# A nanobody against a DnaA N-terminal domain

Target, a DnaA N-terminal domain-containing protein from unclassified Acidobacteriota: MPAAPLYAILNSEAGGAEPSNRAMTIWDQVLDALRPKMPAEDFRRWFGATAHASDSGDQITVWVPTESIRRHIVLHYGDAIDRALAALGRQNTLVRLIVGGGDEDDEEE

Starting nanobody: QVQLQESGGGLVQAGGSLRLSCAASGNLPSNEAMGWYRQAPGKEREFVAAIFSDGRTFYADSVKGRFTISRDNAKNTVYLQMNSLKPEDTAVYYCASGDLRYWGQGTQVTVSS

Co-folded model of the target and the binder:
Amino acid sequence: MPAAPLYAILNSEAGGAEPSNRAMTIWDQVLDALRPKMPAEDFRRWFGATAHASDSGDQITVWVPTESIRRHIVLHYGDAIDRALAALGRQNTLVRLIVGGGDEDDEEE
Amino acid sequence: QVQLQESGGGLVQAGGSLRLSCAASGNLPSNEAMGWYRQAPGKEREFVAAIFSDGRTFYADSVKGRFTISRDNAKNTVYLQMNSLKPEDTAVYYCASGDLRYWGQGTQVTVSS
């Protein structure tokens, strides 16, 4: 059994190196603006698995894990996301949520 | 303009392994996610795996535990390590940019029983 290579990587944040000093994306900044506005469990449930996919300047693409999460975000947090973008100087930027890369099959490119 | 080029496809026996590569050329933004998709004959294209700029990965349920996506940012290259291949994995494999705007030409993977 190797000397804990994968186990150490997965658990190293308790005593290990600093892994998160990369530059923030626009989505990271939106998430930071949203985090204090809801209970931590709700933030984790609805936004914790979202990921920045692309920023073309006039559109931000964000991946979400399920259609249920996508629908919930659009329905309940669309206005909050728009306000966060406006505060970041991005009021003319559209946010496109896609489910695991595959949910956009209904819309022809 | 971004161009994507897949390589590494071929014919392999069930249970075997292949490693696909996707080399990106042009000015791909450093925060761009990259993904792999596949299309079998007579079926719609389906998601396989994605890797994000923060290092997180996401996999279709049908490939979890068998496929591993990785990237080498210095080479602008994304890889798909495919282990324990099954005939159901037979398809043309495409890499794509995170916003699904740019696609490679595809590389054929054929898994024989």
């Amino acid at each position: 059994m190797p000397a804990a290579p994968l186990y150490a990587i997965l658990n190293s944040e308790a005593g290990g190196a600093e892994p998160s000093n990369r530059a923030m994306t626009i989505w990271d900044q939106v998430l930071d603006a949203l985090r204090p506005k809801m209970p931590a469990e709700d933030f984790r449930r609805w936004f914790g698995a979202t990921a920045h996919a692309s920023d073309s300047g006039d559109q931000i693409t964000v991946w979400v894990p399920t259609e249920s999460i996508r629908r919930h975000i659009v329905l309940h947090y669309g206005d909050a996301i728009d306000r966060a973008l406006a505060a970041l100087g991005r009021q003319n930027t559209l946010v496109r949520l896609i489910v695991g890369g595959g949910d956009e099959d209904d819309e022809e490119e | 303009q971004v161009q994507l080029q897949e390589s590494g496809g071929g014919l392999v026996q069930a249970g075997g392994s292949l490693r696909l590569s996707c080399a990106a050329s042009g000015n791909l933004p450093s925060n761009e996610a990259m993904g792999w998709y596949r299309q079998a004959p007579g079926k719609e294209r389906e998601f396989v795996a994605a890797i994000f700029s923060d290092g997180r990965t996401f996999y279709a349920d049908s490939v979890k535990g068998r496929f591993t996506i990785s990237r080498d940012n210095a080479k602008n290259t994304v890889y798909l390590q495919m282990n324990s291949l099954k005939p159901e994995d037979t398809a043309v494999y495409y890499c794509a940019s995170g916003d699904l705007r740019y696609w490679g030409q595809g590389t054929q993977v054929t898994v024989s029983s």

## The site

The site centered on the target's strands at A51–D55, T61–W63 and R96–I98, flanked by loops including R22–T25. The binder's A33 paired backbone to backbone with target A53, while its F47, A50 and F52 gathered around target W63. Numbering is sequential along each chain, not by an antibody scheme.

All structures and binding outcomes were predicted from modeled complexes, not measured. Each mutant was made from the reference, the best design up to that point, and compared with it.

## The CDRs along the target's strands

With S53→T in CDR2, the binder was predicted to underperform the reference. The serine had only grazed target R22 and T25, and the mutant had no reliable pose, so the contacts left the loss unexplained.

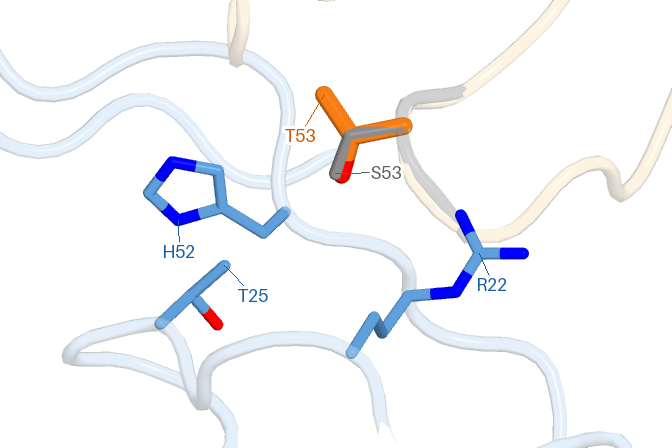
S53→T overlaid on the earlier pose near target R22 and T25, with the old side chain gray, the new orange and the target blue. The close-ups each come from a single predicted structure, whose polar contacts are dashed; the description keeps to bonds found in a majority of the models.

The predicted effect of D99→Q in CDR3 was severely detrimental. The aspartate had rested against target S54 and T61, its backbone hydrogen-bonded to target R96. No dependable pose remained, suggesting a need for the short side chain or its charge.

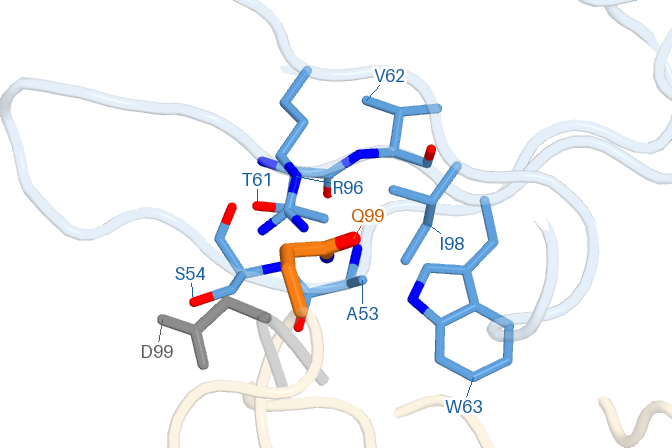
D99→Q overlaid on the earlier pose near target S54, T61 and R96.

When S30→V in CDR1 and S53→D were included, the binder was expected to outbind the reference. The pose shifted and the valine brushed target H52, where serine had made no lasting contact, while the aspartate found no steady partner. Neither edit could be credited alone, and both entered the reference.

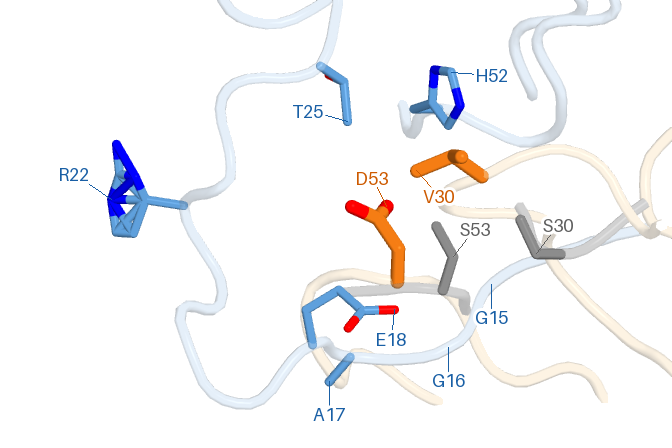
S30→V and S53→D near target R22, T25 and H52.

With E32→I in CDR1, predicted binding roughly matched the reference. Isoleucine still lay against target S54 but lost glutamate's hydrogen bond to it. In the shifted pose, the binder's D99 bonded to that serine instead, perhaps compensating. E32 was retained.

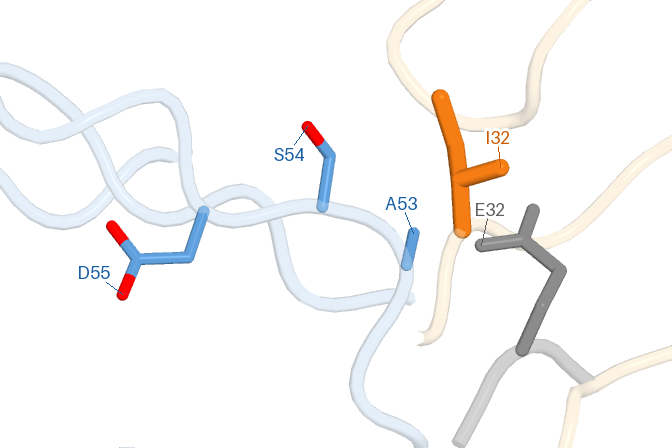
E32→I beside target A53, S54 and D55.

The effect of G98→R in CDR3 on modeled binding was strongly unfavorable. The glycine had lightly touched target A53, T61 and I98, and the mutant could not be placed with confidence. There was probably too little room for a side chain.

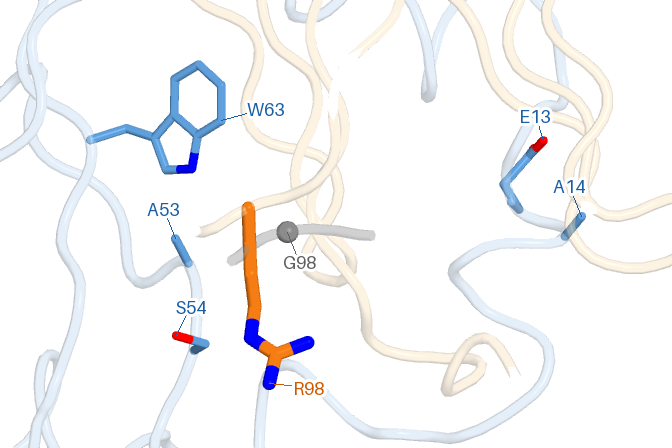
G98→R near target A53, S54 and W63.

Carrying I51→E in CDR2 and G98→N, the binder was predicted to fall far behind, again without a reliable pose. Its I51 had made no steady target contact, though a charge there might disturb the nanobody's fold. Losing the glycine was also a plausible cause, but the two could not be separated.

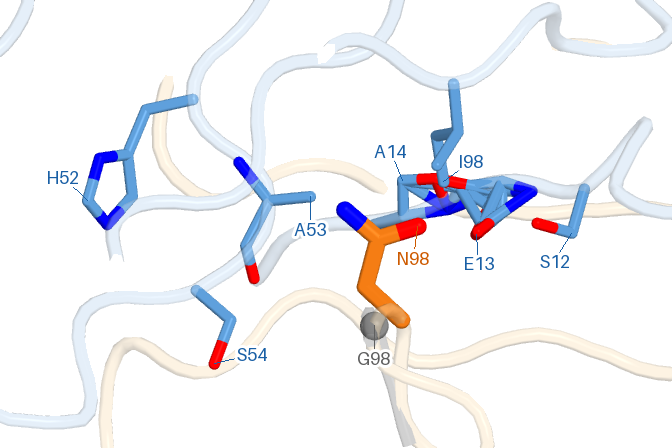
G98→N overlaid on the earlier pose near target A53, S54 and I98.

## CDR2 and CDR3 around target W63

With F58→W in CDR2, the binder was predicted to outbind the reference by a wide margin. Phenylalanine had packed against target W63, and after a shift in pose tryptophan covered V64, P65 and G100 of the target as well. The larger ring likely buried more nonpolar surface. This mutant became the reference.

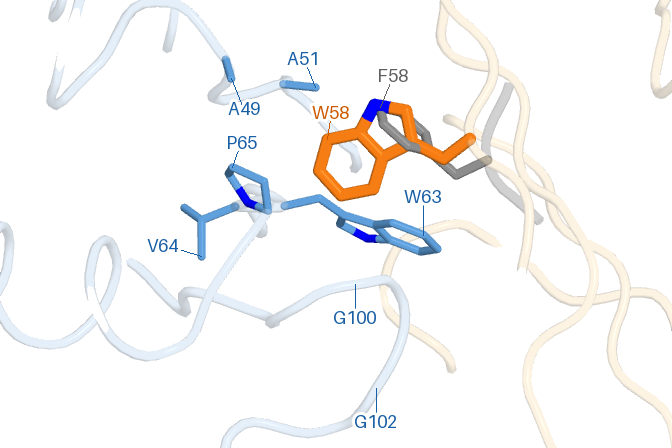
F58→W near target W63, V64, P65 and G100.

The joint effect of V30→S and D54→N on computed binding was detrimental. The binder's residue 30 lost its light touch on target H52, while its residue 54 still grazed target R22. As the pose moved, binder D53 stopped packing on R22, and binder R56 traded target A51 for A49. Weaker attraction to the arginine may have contributed, but neither edit was tested alone.

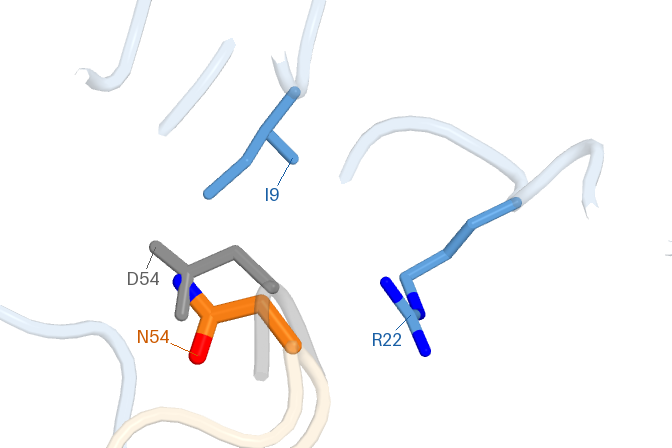
D54→N near target I9 and R22.

When F52→L in CDR2 and L100→I in CDR3 were included, the binder was expected to do far worse. Its F52 had packed against target A51 and W63, and its L100 against target I98. Both replacements were hydrophobic, yet no convincing pose emerged, suggesting that shape mattered at one or both positions.

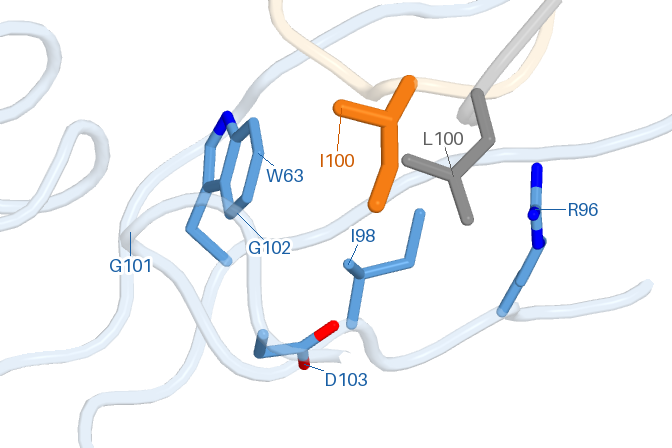
L100→I near target W63, R96 and I98.

With D99→Y, predicted binding fell far below the reference. The aspartate had been hydrogen-bonding to target S54 and, through its backbone, to R96, while touching T61. Tyrosine, like glutamine, gave no trustworthy pose, and both were larger and uncharged.

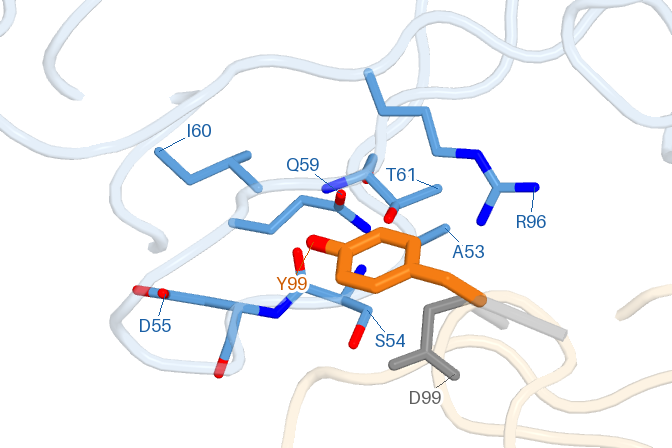
D99→Y overlaid on the earlier pose near target S54, T61 and R96.

## The target's R22–T25 loop

The predicted effect of D53→L was unfavorable. By now the binder's aspartate formed a salt bridge with target R22. Leucine could pack against the arginine but not pair with its charge, which probably explained the loss. The shifted pose also parted binder N31 from target T25 and broke the hydrogen bond from binder E32 to target S54.

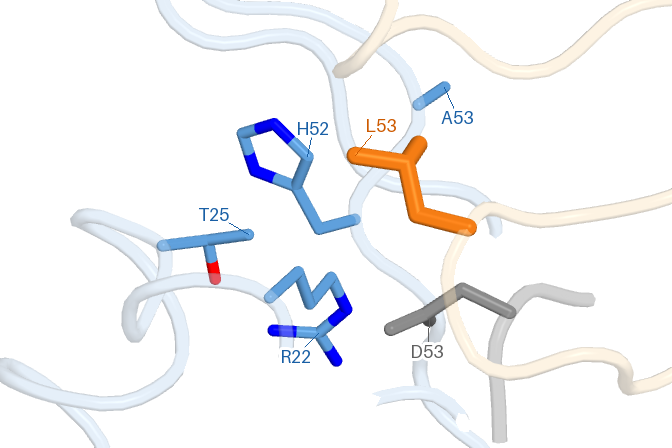
D53→L near target R22, T25 and H52.

As long as N31→Q in CDR1 was included, the binder was expected to outbind the reference. Glutamine kept asparagine's packing on target T25 and added a hydrogen bond to the backbone of target A23. Its extra methylene apparently brought the amide within reach. The edit was carried forward.

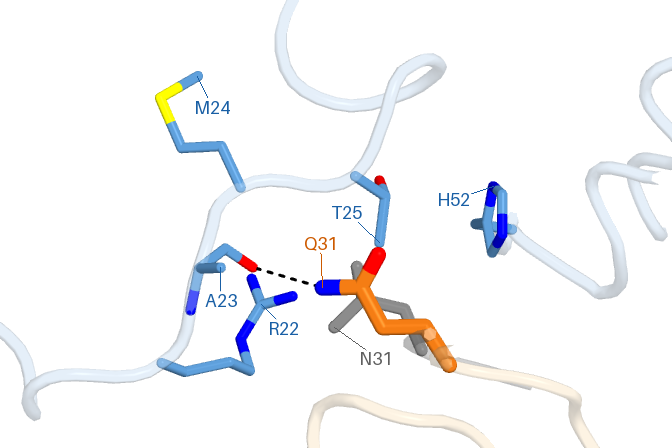
N31→Q near target A23, M24 and T25.

## The target's A51–D55 strand and its surroundings

With F52→L and D54→S, the binder was predicted to underperform badly and had no dependable pose. Its F52 had lain against target A51 and W63, whereas its D54 had only skimmed target R22. Suspicion fell on the missing ring, although the pairing prevented a firm conclusion.

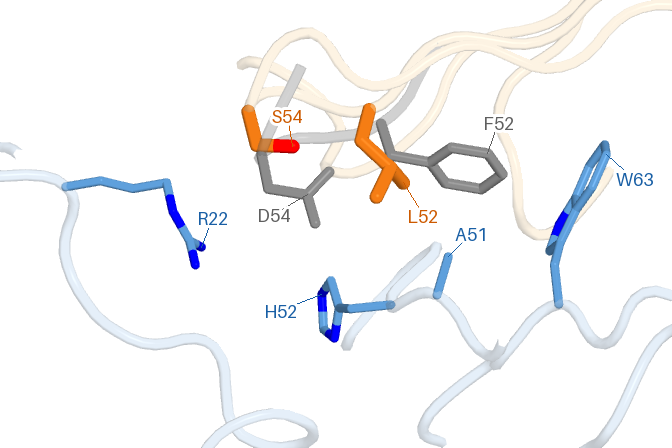
F52→L and D54→S overlaid on the earlier pose near target R22, A51 and W63.

The effect of F52→T alone on modeled binding was severely detrimental. Threonine merely brushed target A51 and H52 and lost W63. In the shifted pose, binder F47 also left that tryptophan, while binder A33 moved against it. Together with the leucine mutants, this suggested that a broad aromatic ring held the cluster in place.

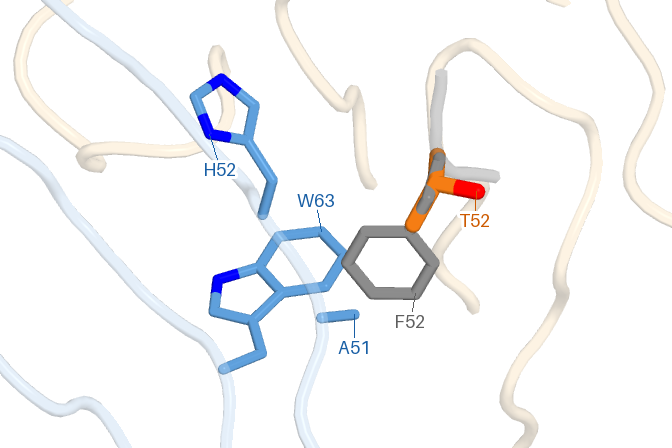
F52→T near target A51, H52 and W63.

When A33→E in CDR1 was included, binding was expected to be far weaker. Alanine had packed on target A53 and shared a backbone hydrogen bond with it. The mutant had no reliable pose, probably because a long, charged side chain could not fit where the backbones met.

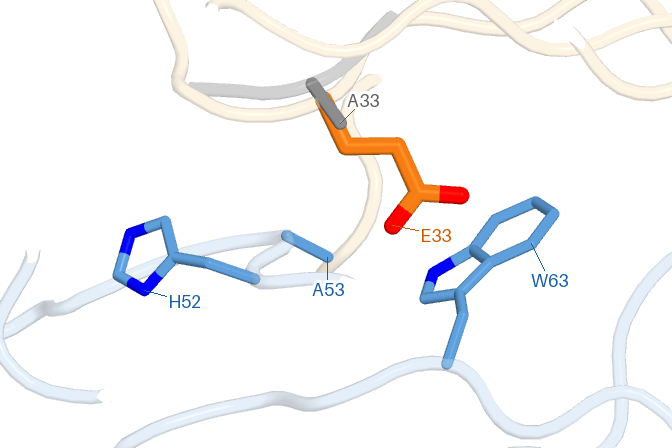
A33→E overlaid on the earlier pose near target H52, A53 and W63.

With Q31→F, the binder was predicted to trail the reference by a wide margin. The pose shifted, and the ring settled against target R22 in place of glutamine's contacts with target A23 and T25. Packing apparently could not replace a well-placed amide.

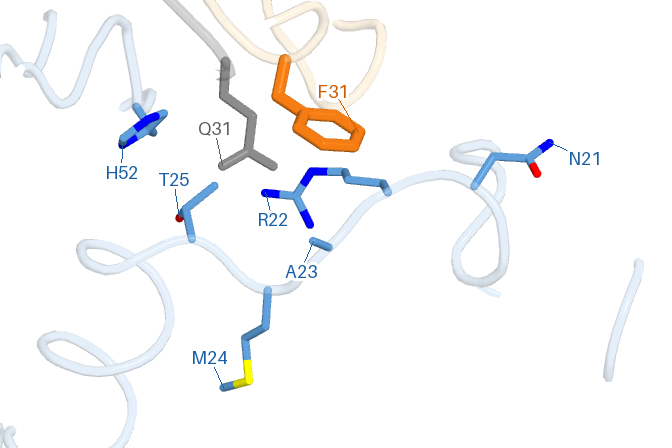
Q31→F near target R22, A23 and T25.

The computed effect of R101→Q in CDR3 was about neutral. The pose moved, exchanging a glancing contact with target S56 for one with target Q59. This peripheral position seemed to contribute little, and the arginine stayed.

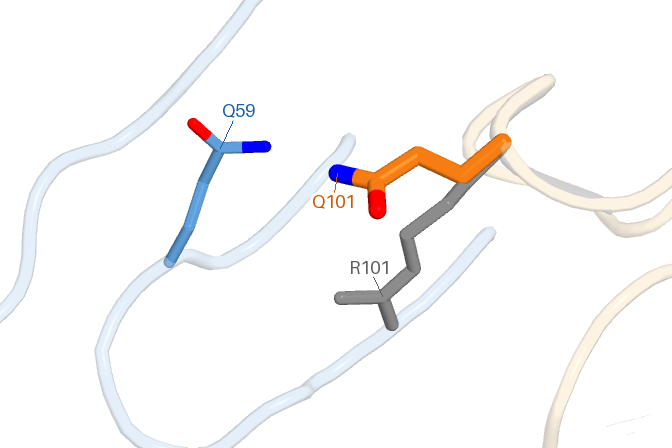
R101→Q near target Q59, with the old binder overlaid on the new pose.

Carrying E32→L, the binder was expected to do far worse than the reference. Leucine left target S54 for L6, H52 and A53, making a backbone hydrogen bond with the last. The shift cost binder Q31 its hold on target A23 and T25. Isoleucine had been tolerated in an earlier reference, so this rearrangement was a likelier cause than the loss of glutamate itself.

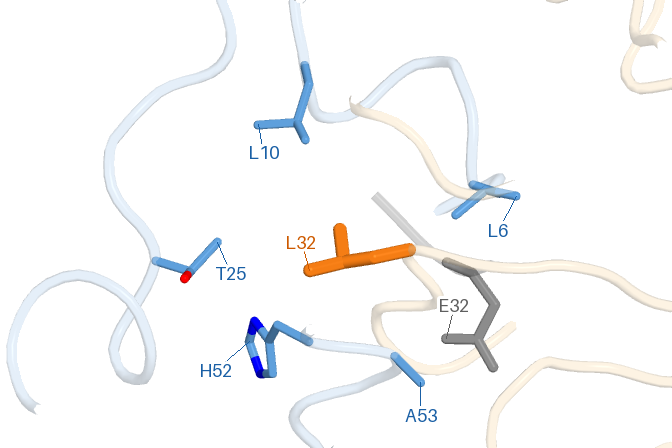
E32→L near target L6, H52 and A53, with the old binder overlaid on the new pose.

## The whole interface

The best design combined S30→V, N31→Q, S53→D and F58→W. It had a confidently modeled interface and was predicted to bind far better than the starting nanobody.

Final nanobody: QVQLQESGGGLVQAGGSLRLSCAASGNLPVQEAMGWYRQAPGKEREFVAAIFDDGRTWYADSVKGRFTISRDNAKNTVYLQMNSLKPEDTAVYYCASGDLRYWGQGTQVTVSS

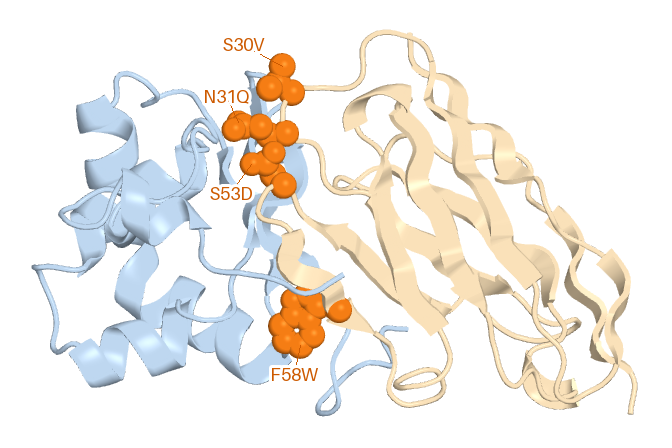
The final complex, with the target pale blue, the binder pale orange and the changed side chains as orange spheres.

The predictions favored aromatic packing around target W63, with the binder's F47 and F52 against it, alongside its small A50. They preferred tryptophan at binder position 58, which finally rested on target P65. Where the backbones met, they favored a small A33 against target A53 and G98 bonded to target W63.

Around that core, the models favored specific polar partners: the binder's Q31 for the backbone of target A23, its D53 for target R22, and its D99 for target S54 and R96. Binder position 101 appeared tolerant, while position 32 accepted isoleucine in one background but not leucine in another. The predictions argued against enlarging binder residues 33, 98 or 99, removing the ring at 52, or placing hydrophobic side chains at 31 and 53.